# Side-chain swaps in a nanobody designed against toxin CcdB

Target, toxin CcdB from Caulobacteraceae: MIRQYDVFNNPGASTRAKVPYVVVLQSHLFEALPTVVIAPLMRLEQSARASKVLVEVEFAGEGLVVNAAFLSHIEHRELGRSRGSLAAYEDDIRRAIDRLFTGF

Starting nanobody, numbered sequentially: QVQLQESGGGLVQAGGSLRLSCAASGTDVSKNYMGWYRQAPGKQREWVAGIDSDGIKTYADFVKGRFTISRDNAKNTVFLQMNSLKPEDTAVYYCNRQDDSPDDEDDPWGKGTQVTVSS

The two are predicted to dock like this:
Amino acid sequence: MIRQYDVFNNPGASTRAKVPYVVVLQSHLFEALPTVVIAPLMRLEQSARASKVLVEVEFAGEGLVVNAAFLSHIEHRELGRSRGSLAAYEDDIRRAIDRLFTGF
Amino acid sequence: QVQLQESGGGLVQAGGSLRLSCAASGTDVSKNYMGWYRQAPGKQREWVAGIDSDGIKTYADFVKGRFTISRDNAKNTVFLQMNSLKPEDTAVYYCNRQDDSPDDEDDPWGKGTQVTVSS
Repeated sequence: MIRQYDVFNNPGASTRAKVPYVVVLQSHLFEALPTVVIAPLMRLEQSARASKVLVEVEFAGEGLVVNAAFLSHIEHRELGRSRGSLAAYEDDIRRAIDRLFTGF
Repeated sequence: QVQLQESGGGLVQAGGSLRLSCAASGTDVSKNYMGWYRQAPGKQREWVAGIDSDGIKTYADFVKGRFTISRDNAKNTVFLQMNSLKPEDTAVYYCNRQDDSPDDEDDPWGKGTQVTVSS
């Protein structure tokens, strides 16, 4: 079962160097859908630190950024094993998503 | 089991050079994405450079052409040539791999190798 804030390897090989992981943002209450909403965990860049829709996290011993502005979807079966969870960052991620959609 | 051992760090004056080595066993560096990372005191570990199985090299923006990642497939070793070193480059440097399969387990981080750049 895939849960909200579960983290997976980025299945897209061409972007994996700069985007090593993706995080599930969709509630597990919608697990019957064939797709799941995700955001990228991106490598840190000097110019990206202060945006209100970016969330700095630590995952797998590496500092990364959840980019809530780059939402996409993927078929459930394309995700491998969960590599862990960003549930500890739930409040920060929720605020970033809320800011994206409401402007506040 | 995958084992990665970093070496080649040390104390160097600003503007100097160092070459870091990552000797691998239990995995083939030529068939994996291999990365260099660094962690300064009080900061999160950050990615520096990577080389994929096709030999494509990528670098963090702060590198600005000063570092070069490479590998020697016969020795199963990845290198980071670090030139024009700055005090800001002071950190413990680590290598690690990121597998291309969603089902592979993550490797543990090693002890790293200390790089210290004095002004």

Every structure and effect described here was computed, not measured.

## CDR3 and neighboring CDR2

The first variant put arginine in place of the nanobody's Tyr59 (CDR2), with isoleucine in place of Asp99 and lysine in place of Asp103 (both CDR3). Predicted binding was far weaker. Tyr59 had made a backbone hydrogen bond to target Lys18, and both aspartates had lain near target Arg83. Charge repulsion may have contributed, but no reliable binding mode emerged.

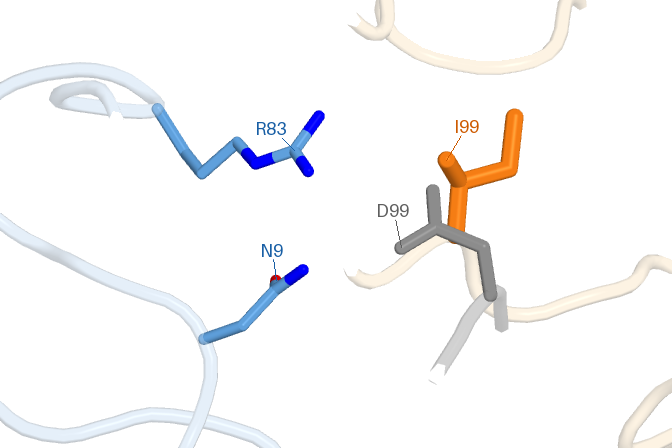
Isoleucine (orange) in place of Asp99 (gray), overlaid on the earlier pose, with target Asn9 and Arg83 (blue). In every panel, a dashed line is a polar contact in that particular model; the description keeps to bonds found in a majority of the models.

Glutamate in place of Pro102 in CDR3 was predicted to boost binding, and this variant became the current lead. Both residues only grazed target Arg81, and contacts with target Pro20 and Arg16 were lost elsewhere. The contacts did not explain the gain, though added negative charge or loop flexibility might.

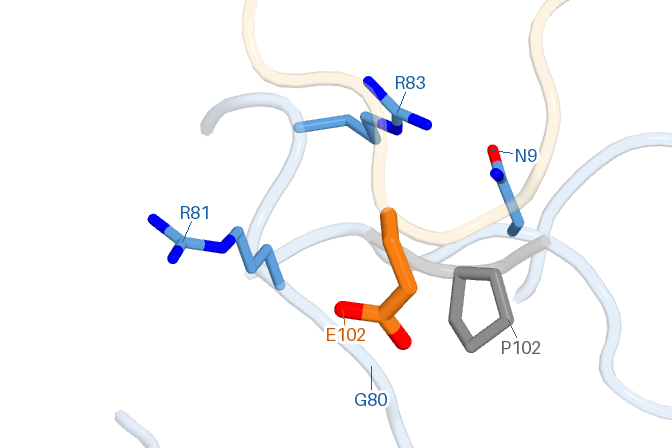
Glutamate in place of Pro102, with target Asn9, Gly80, Arg81 and Arg83.

Serine in place of Thr58 (CDR2), phenylalanine in place of Tyr59 and tyrosine in place of Asp104 (CDR3) left predicted binding about the same and were not kept. Position 58 loosened against target Ala17. Position 104 traded a salt bridge with target Arg81 for packing against Arg83, possibly an even exchange.

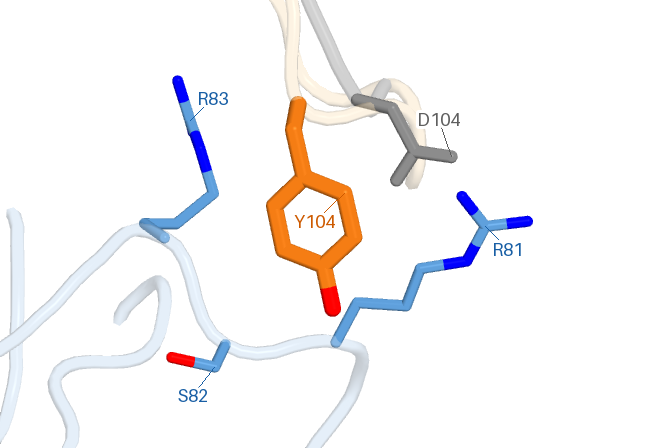
Tyrosine in place of Asp104, with target Arg81, Ser82 and Arg83.

Tryptophan in place of Tyr59, phenylalanine in place of Ser101 and tyrosine in place of Asp103 made a far poorer predicted binder. The original residues had lightly touched target Lys18, Asn9 or Arg83. The variant could not be placed with confidence, so crowding by the larger rings remained a guess.

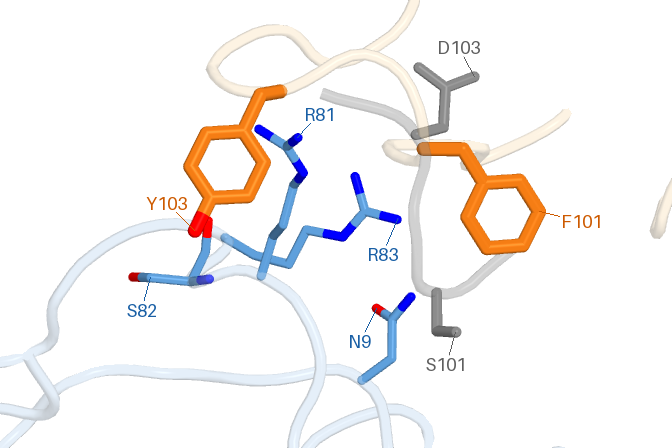
Phenylalanine in place of Ser101 and tyrosine in place of Asp103, overlaid on the earlier pose, with target Asn9, Arg81 and Arg83.

## Within CDR3

Glutamate in place of Asp99, isoleucine in place of Ser101 and methionine in place of Asp103 were computed to be strongly unfavorable. Glu99 and Met103 gained backbone hydrogen bonds to target Arg83, Met103 packed against target Phe59 and Gly84, and Ile101 shifted toward target Tyr21 and Ala60. These added contacts did not account for the loss.

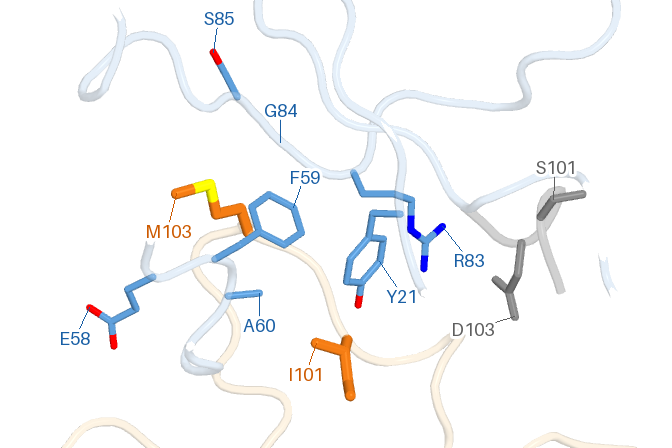
Methionine in place of Asp103 and isoleucine in place of Ser101, the old binder overlaid on the new pose, with target Tyr21, Phe59 and Arg83.

With glutamate in place of Asp100, predicted binding was essentially unchanged, and the current lead stood. The position lost its faint contact with target Arg83, while Glu102 gained hydrogen bonds to target Asn9 and Arg81, and Asp104 gained one to that arginine.

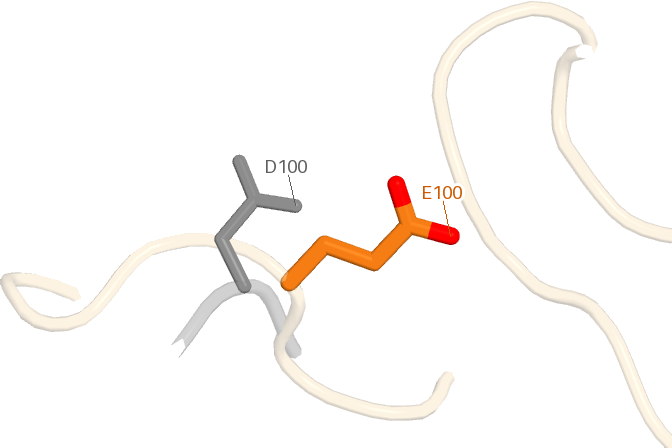
Glutamate in place of Asp100, with no target residue close enough to draw.

Glutamine in place of Asp100 was computed to be neutral and was not retained. It brushed target Arg16, and Glu102 gained a hydrogen bond to the backbone of target Arg81. A charge at position 100 therefore seemed dispensable.

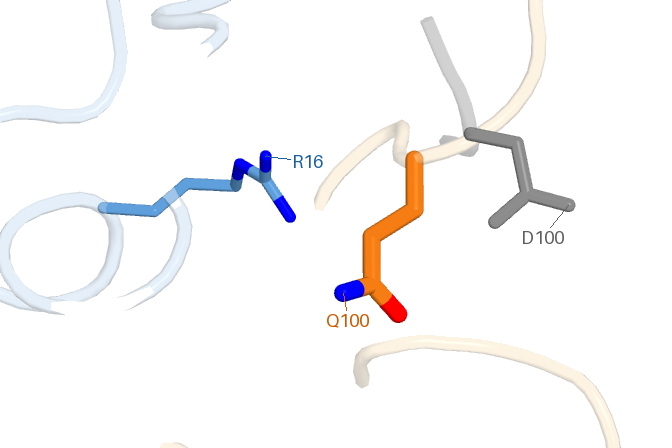
Glutamine in place of Asp100, with target Arg16.

Valine in place of Glu102, glycine in place of Asp103 and arginine in place of Asp104 were predicted to diminish binding. Positions 102 and 103 stayed in marginal contact, while position 104 lost its packing and salt bridge with target Arg81. Removing three acids and adding a base probably suited this arginine-bearing surface poorly.

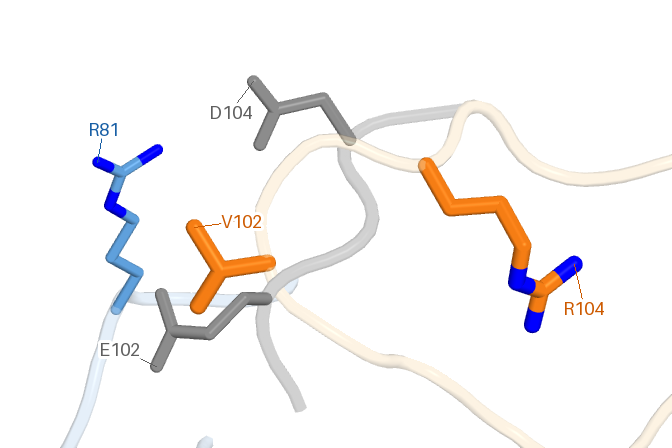
Arginine in place of Asp104 and valine in place of Glu102, the old binder overlaid on the new pose, with target Arg81.

Proline in place of Asp104 made no appreciable difference to predicted binding and was not carried forward. The salt bridge with target Arg81 disappeared, but the backbones of binder Ser101 and Asp103 formed hydrogen bonds to that arginine, perhaps compensating.

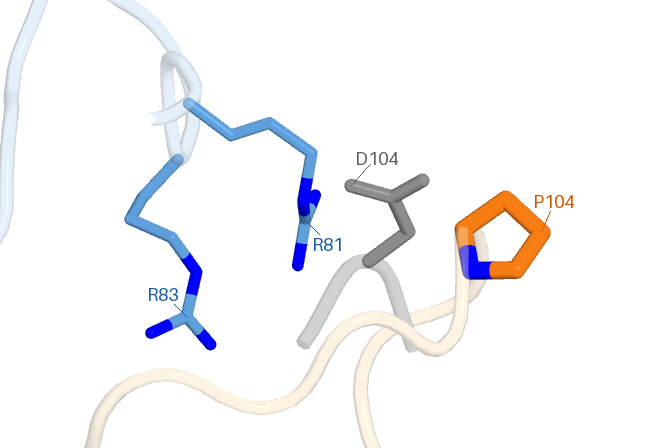
Proline in place of Asp104, with target Arg81 and Arg83.

A variant with methionine in place of Gln98, tyrosine in place of Asp99 and glutamate in place of Asp103 was expected to be a much weaker binder. Methionine lacked the amide of Gln98, which had hydrogen-bonded to target Arg43, and Tyr99 only skimmed target Asn9 and Arg16. The Glu103 backbone gained a bond to target Arg83. No single swap could be blamed.

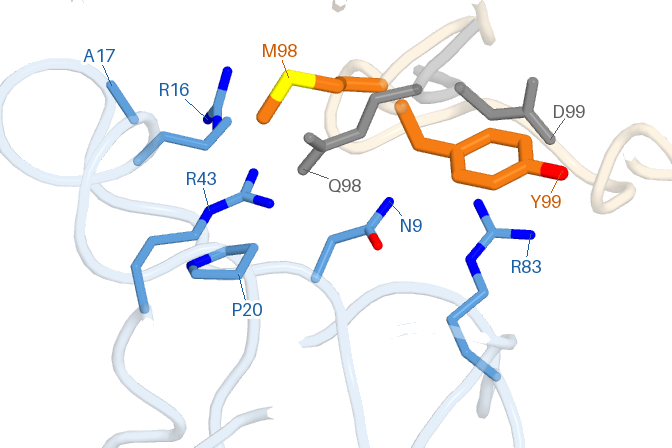
Tyrosine in place of Asp99 and methionine in place of Gln98, with target Asn9, Arg16 and Arg43.

Serine in place of Asp99, glutamate in place of Asp100 and tyrosine in place of Asp106 gave a better predicted binder, which became the current lead. Asp106 had held no stable contact in the preceding lead, whereas Tyr106 packed against target Phe59, Ala60 and Arg83. Neither Ser99 nor Glu100 engaged the target steadily, so the ring's packing was a plausible but unisolated cause. Elsewhere, binder Tyr33 replaced Gln98 in hydrogen bonding to target Arg43.

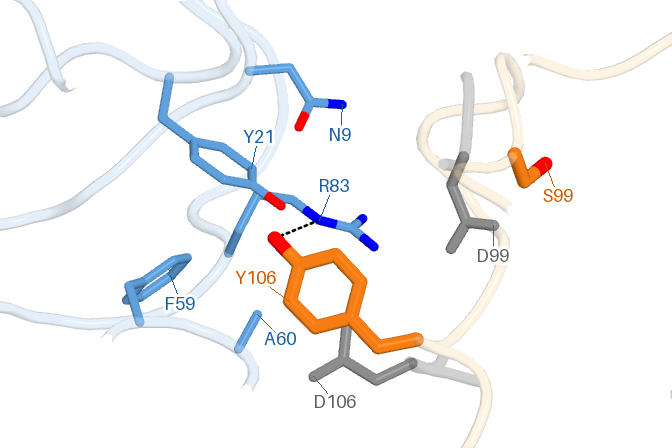
Tyrosine in place of Asp106 and serine in place of Asp99, with target Phe59, Ala60 and Arg83.

## The loops facing target Lys18, Arg81 and Arg83

Isoleucine in place of Tyr59, tyrosine in place of Glu102 and glycine in place of Tyr106 were predicted to diminish binding sharply. In the current lead, Glu102 hydrogen-bonded to target Asn9, Arg81 and Arg83, whereas Tyr102 merely rested against target Gly80 and Arg81. Glycine removed the packing at position 106, and position 59 lost its backbone bond to target Lys18. Any of these losses could have mattered.

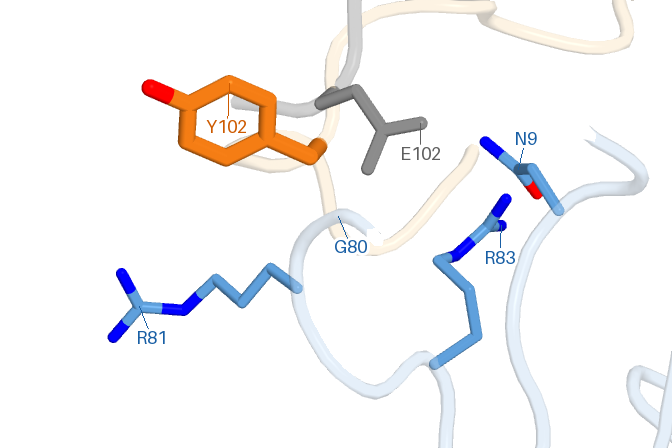
Tyrosine in place of Glu102, with target Asn9, Gly80, Arg81 and Arg83.

With isoleucine in place of Tyr59, leucine in place of Glu102 and arginine in place of Asp103, predicted binding was much weaker. Leu102 packed against target Asn9 and Gly80 without the glutamate's hydrogen bonds, and Arg103 brought positive charge near target Arg81 and Arg83. Binder positions 59 and 61 also lost their bonds to target Lys18. Keeping Tyr106 was evidently not enough.

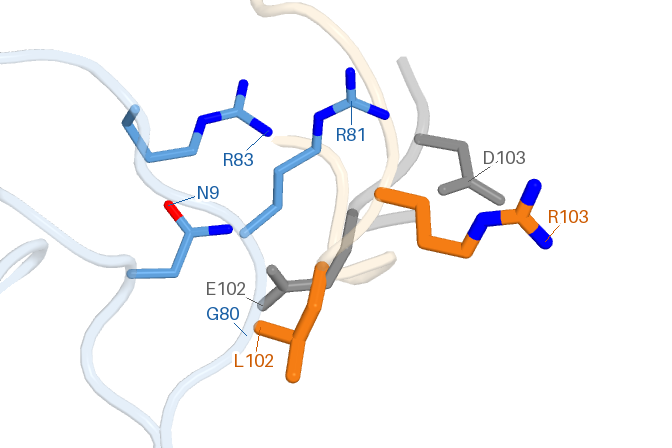
Leucine in place of Glu102 and arginine in place of Asp103, with target Asn9, Gly80, Arg81 and Arg83.

Tryptophan in place of both Asp103 and Asp104, with leucine in place of Tyr106, was computed to be highly unfavorable. Asp104 had made backbone hydrogen bonds to target Arg81 and Arg83. No dependable pose emerged to distinguish the effects of added bulk, lost charge and the missing tyrosine ring.

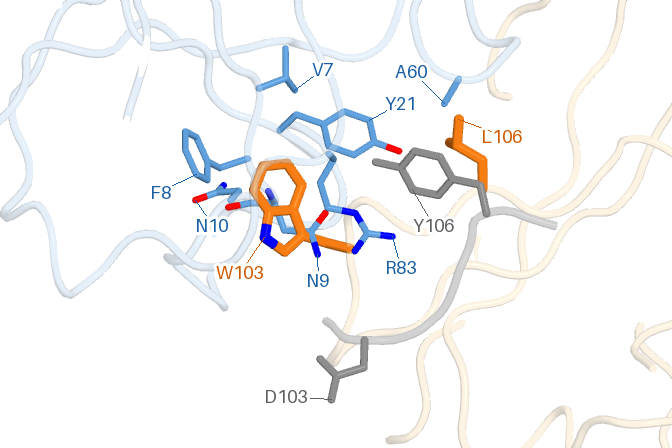
Tryptophan in place of Asp103 and leucine in place of Tyr106, overlaid on the earlier pose, with target Asn9, Tyr21, Ala60 and Arg83.

Proline in place of Glu102, tryptophan in place of Asp103 and aspartate in place of Tyr106 yielded a far poorer predicted binder. Two swaps restored starting residues, presumably sacrificing the glutamate's hydrogen bonds and the tyrosine's packing, but the modelled complex was too uncertain to confirm this.

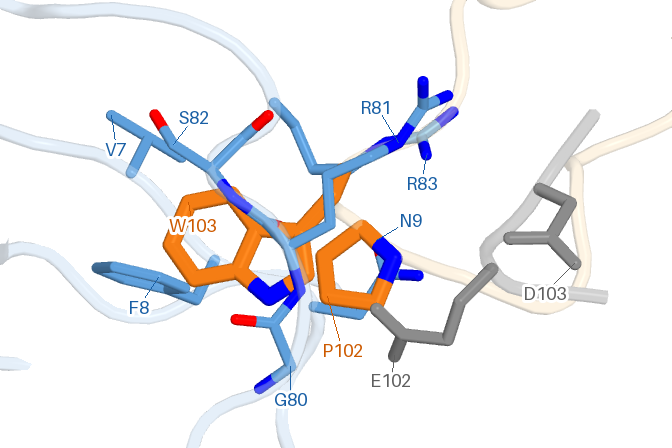
Tryptophan in place of Asp103 and proline in place of Glu102, overlaid on the earlier pose, with target Asn9, Arg81 and Arg83.

## The CDR3 base and the other loops

Threonine in place of Lys31 (CDR1), isoleucine in place of Lys57 (CDR2) and arginine in place of Gln98 were computed to be favorable, and all three entered the current lead. Positions 31 and 57 made no lasting contact before or after. Arg98 hydrogen-bonded to target Tyr21, which Gln98 had only brushed. Tyr106 gained packing against that tyrosine and a hydrogen bond to target Asn9, while Tyr33 lost its bond to target Arg43. The new contacts may have helped, as may removing two lysines from a binder facing a basic surface.

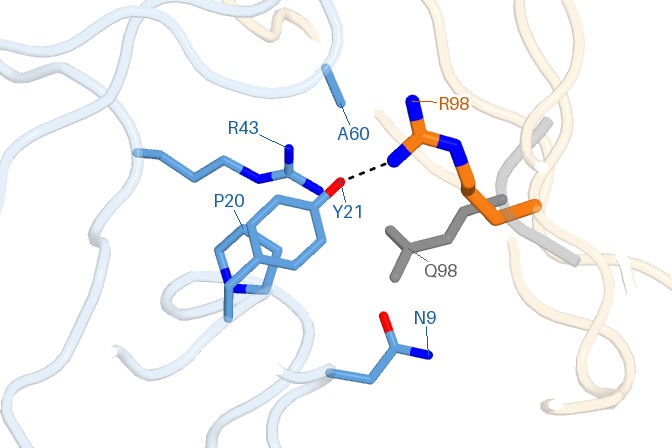
Arginine in place of Gln98, with target Asn9, Pro20, Tyr21 and Arg43.

Glutamine in place of Tyr59, with aspartate in place of both Arg98 and Glu102, was expected to give a weaker binder. Positions 59 and 98 lost hydrogen bonds to target Lys18 and Tyr21, respectively. Asp98 formed a salt bridge with target Arg43 but sat near the like-charged target Glu62. The shorter Asp102 still reached target Asn9, yet Glu105 lost its salt bridge with target Arg81, and Tyr106 its hydrogen bonds. These costs probably outweighed the new salt bridge.

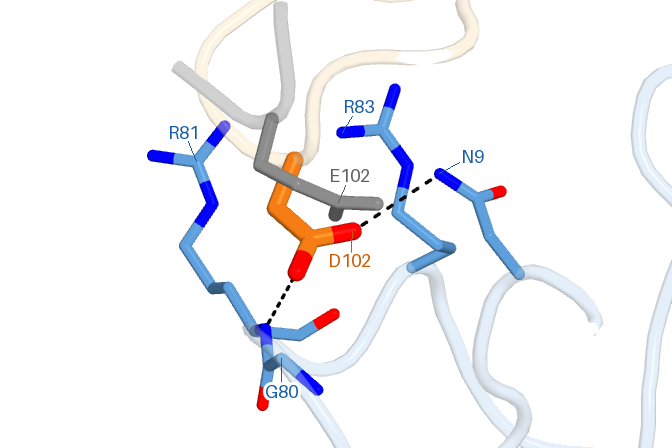
Aspartate in place of Glu102, with target Asn9, Gly80, Arg81 and Arg83.

## The whole interface

The best design carried Thr31, Ile57, Arg98, Ser99, Glu100, Glu102 and Tyr106. Its predicted binding was far stronger than the starting nanobody's, and its interface was modelled with confidence.

Final sequence: QVQLQESGGGLVQAGGSLRLSCAASGTDVSTNYMGWYRQAPGKQREWVAGIDSDGIITYADFVKGRFTISRDNAKNTVFLQMNSLKPEDTAVYYCNRRSESEDDEYDPWGKGTQVTVSS

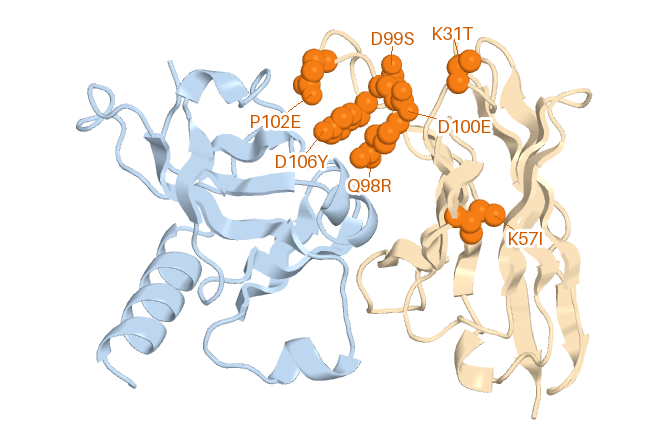
The final complex, with the target pale blue, the binder pale orange and the changed side chains as orange spheres.

The predictions favored a CDR3 that combined acidic residues with aromatic packing. Glutamate at 102, facing target Asn9, Arg81 and Arg83, was the only gain isolated by a single swap. Tyrosine at 106, against target Tyr21, Ala60 and Arg83, and arginine at 98, bonded to target Tyr21, were favored within combinations. Glu105 supplied a salt bridge to target Arg81.

Unchanged residues completed the modelled interface. Binder Tyr37, Gln44, Arg45 and Trp109 lay along the target stretch from Glu58 to Gly63, while Trp47, Thr58, Tyr59 and Asp61 engaged target Ala17 or Lys18.

Positions 100 and 104 tolerated the single swaps tried. The predictions disfavored combinations that removed Glu102 or Tyr106, or put positive charge at 103 or 104. They also disfavored every variant that replaced Asp103, although that residue was never changed alone.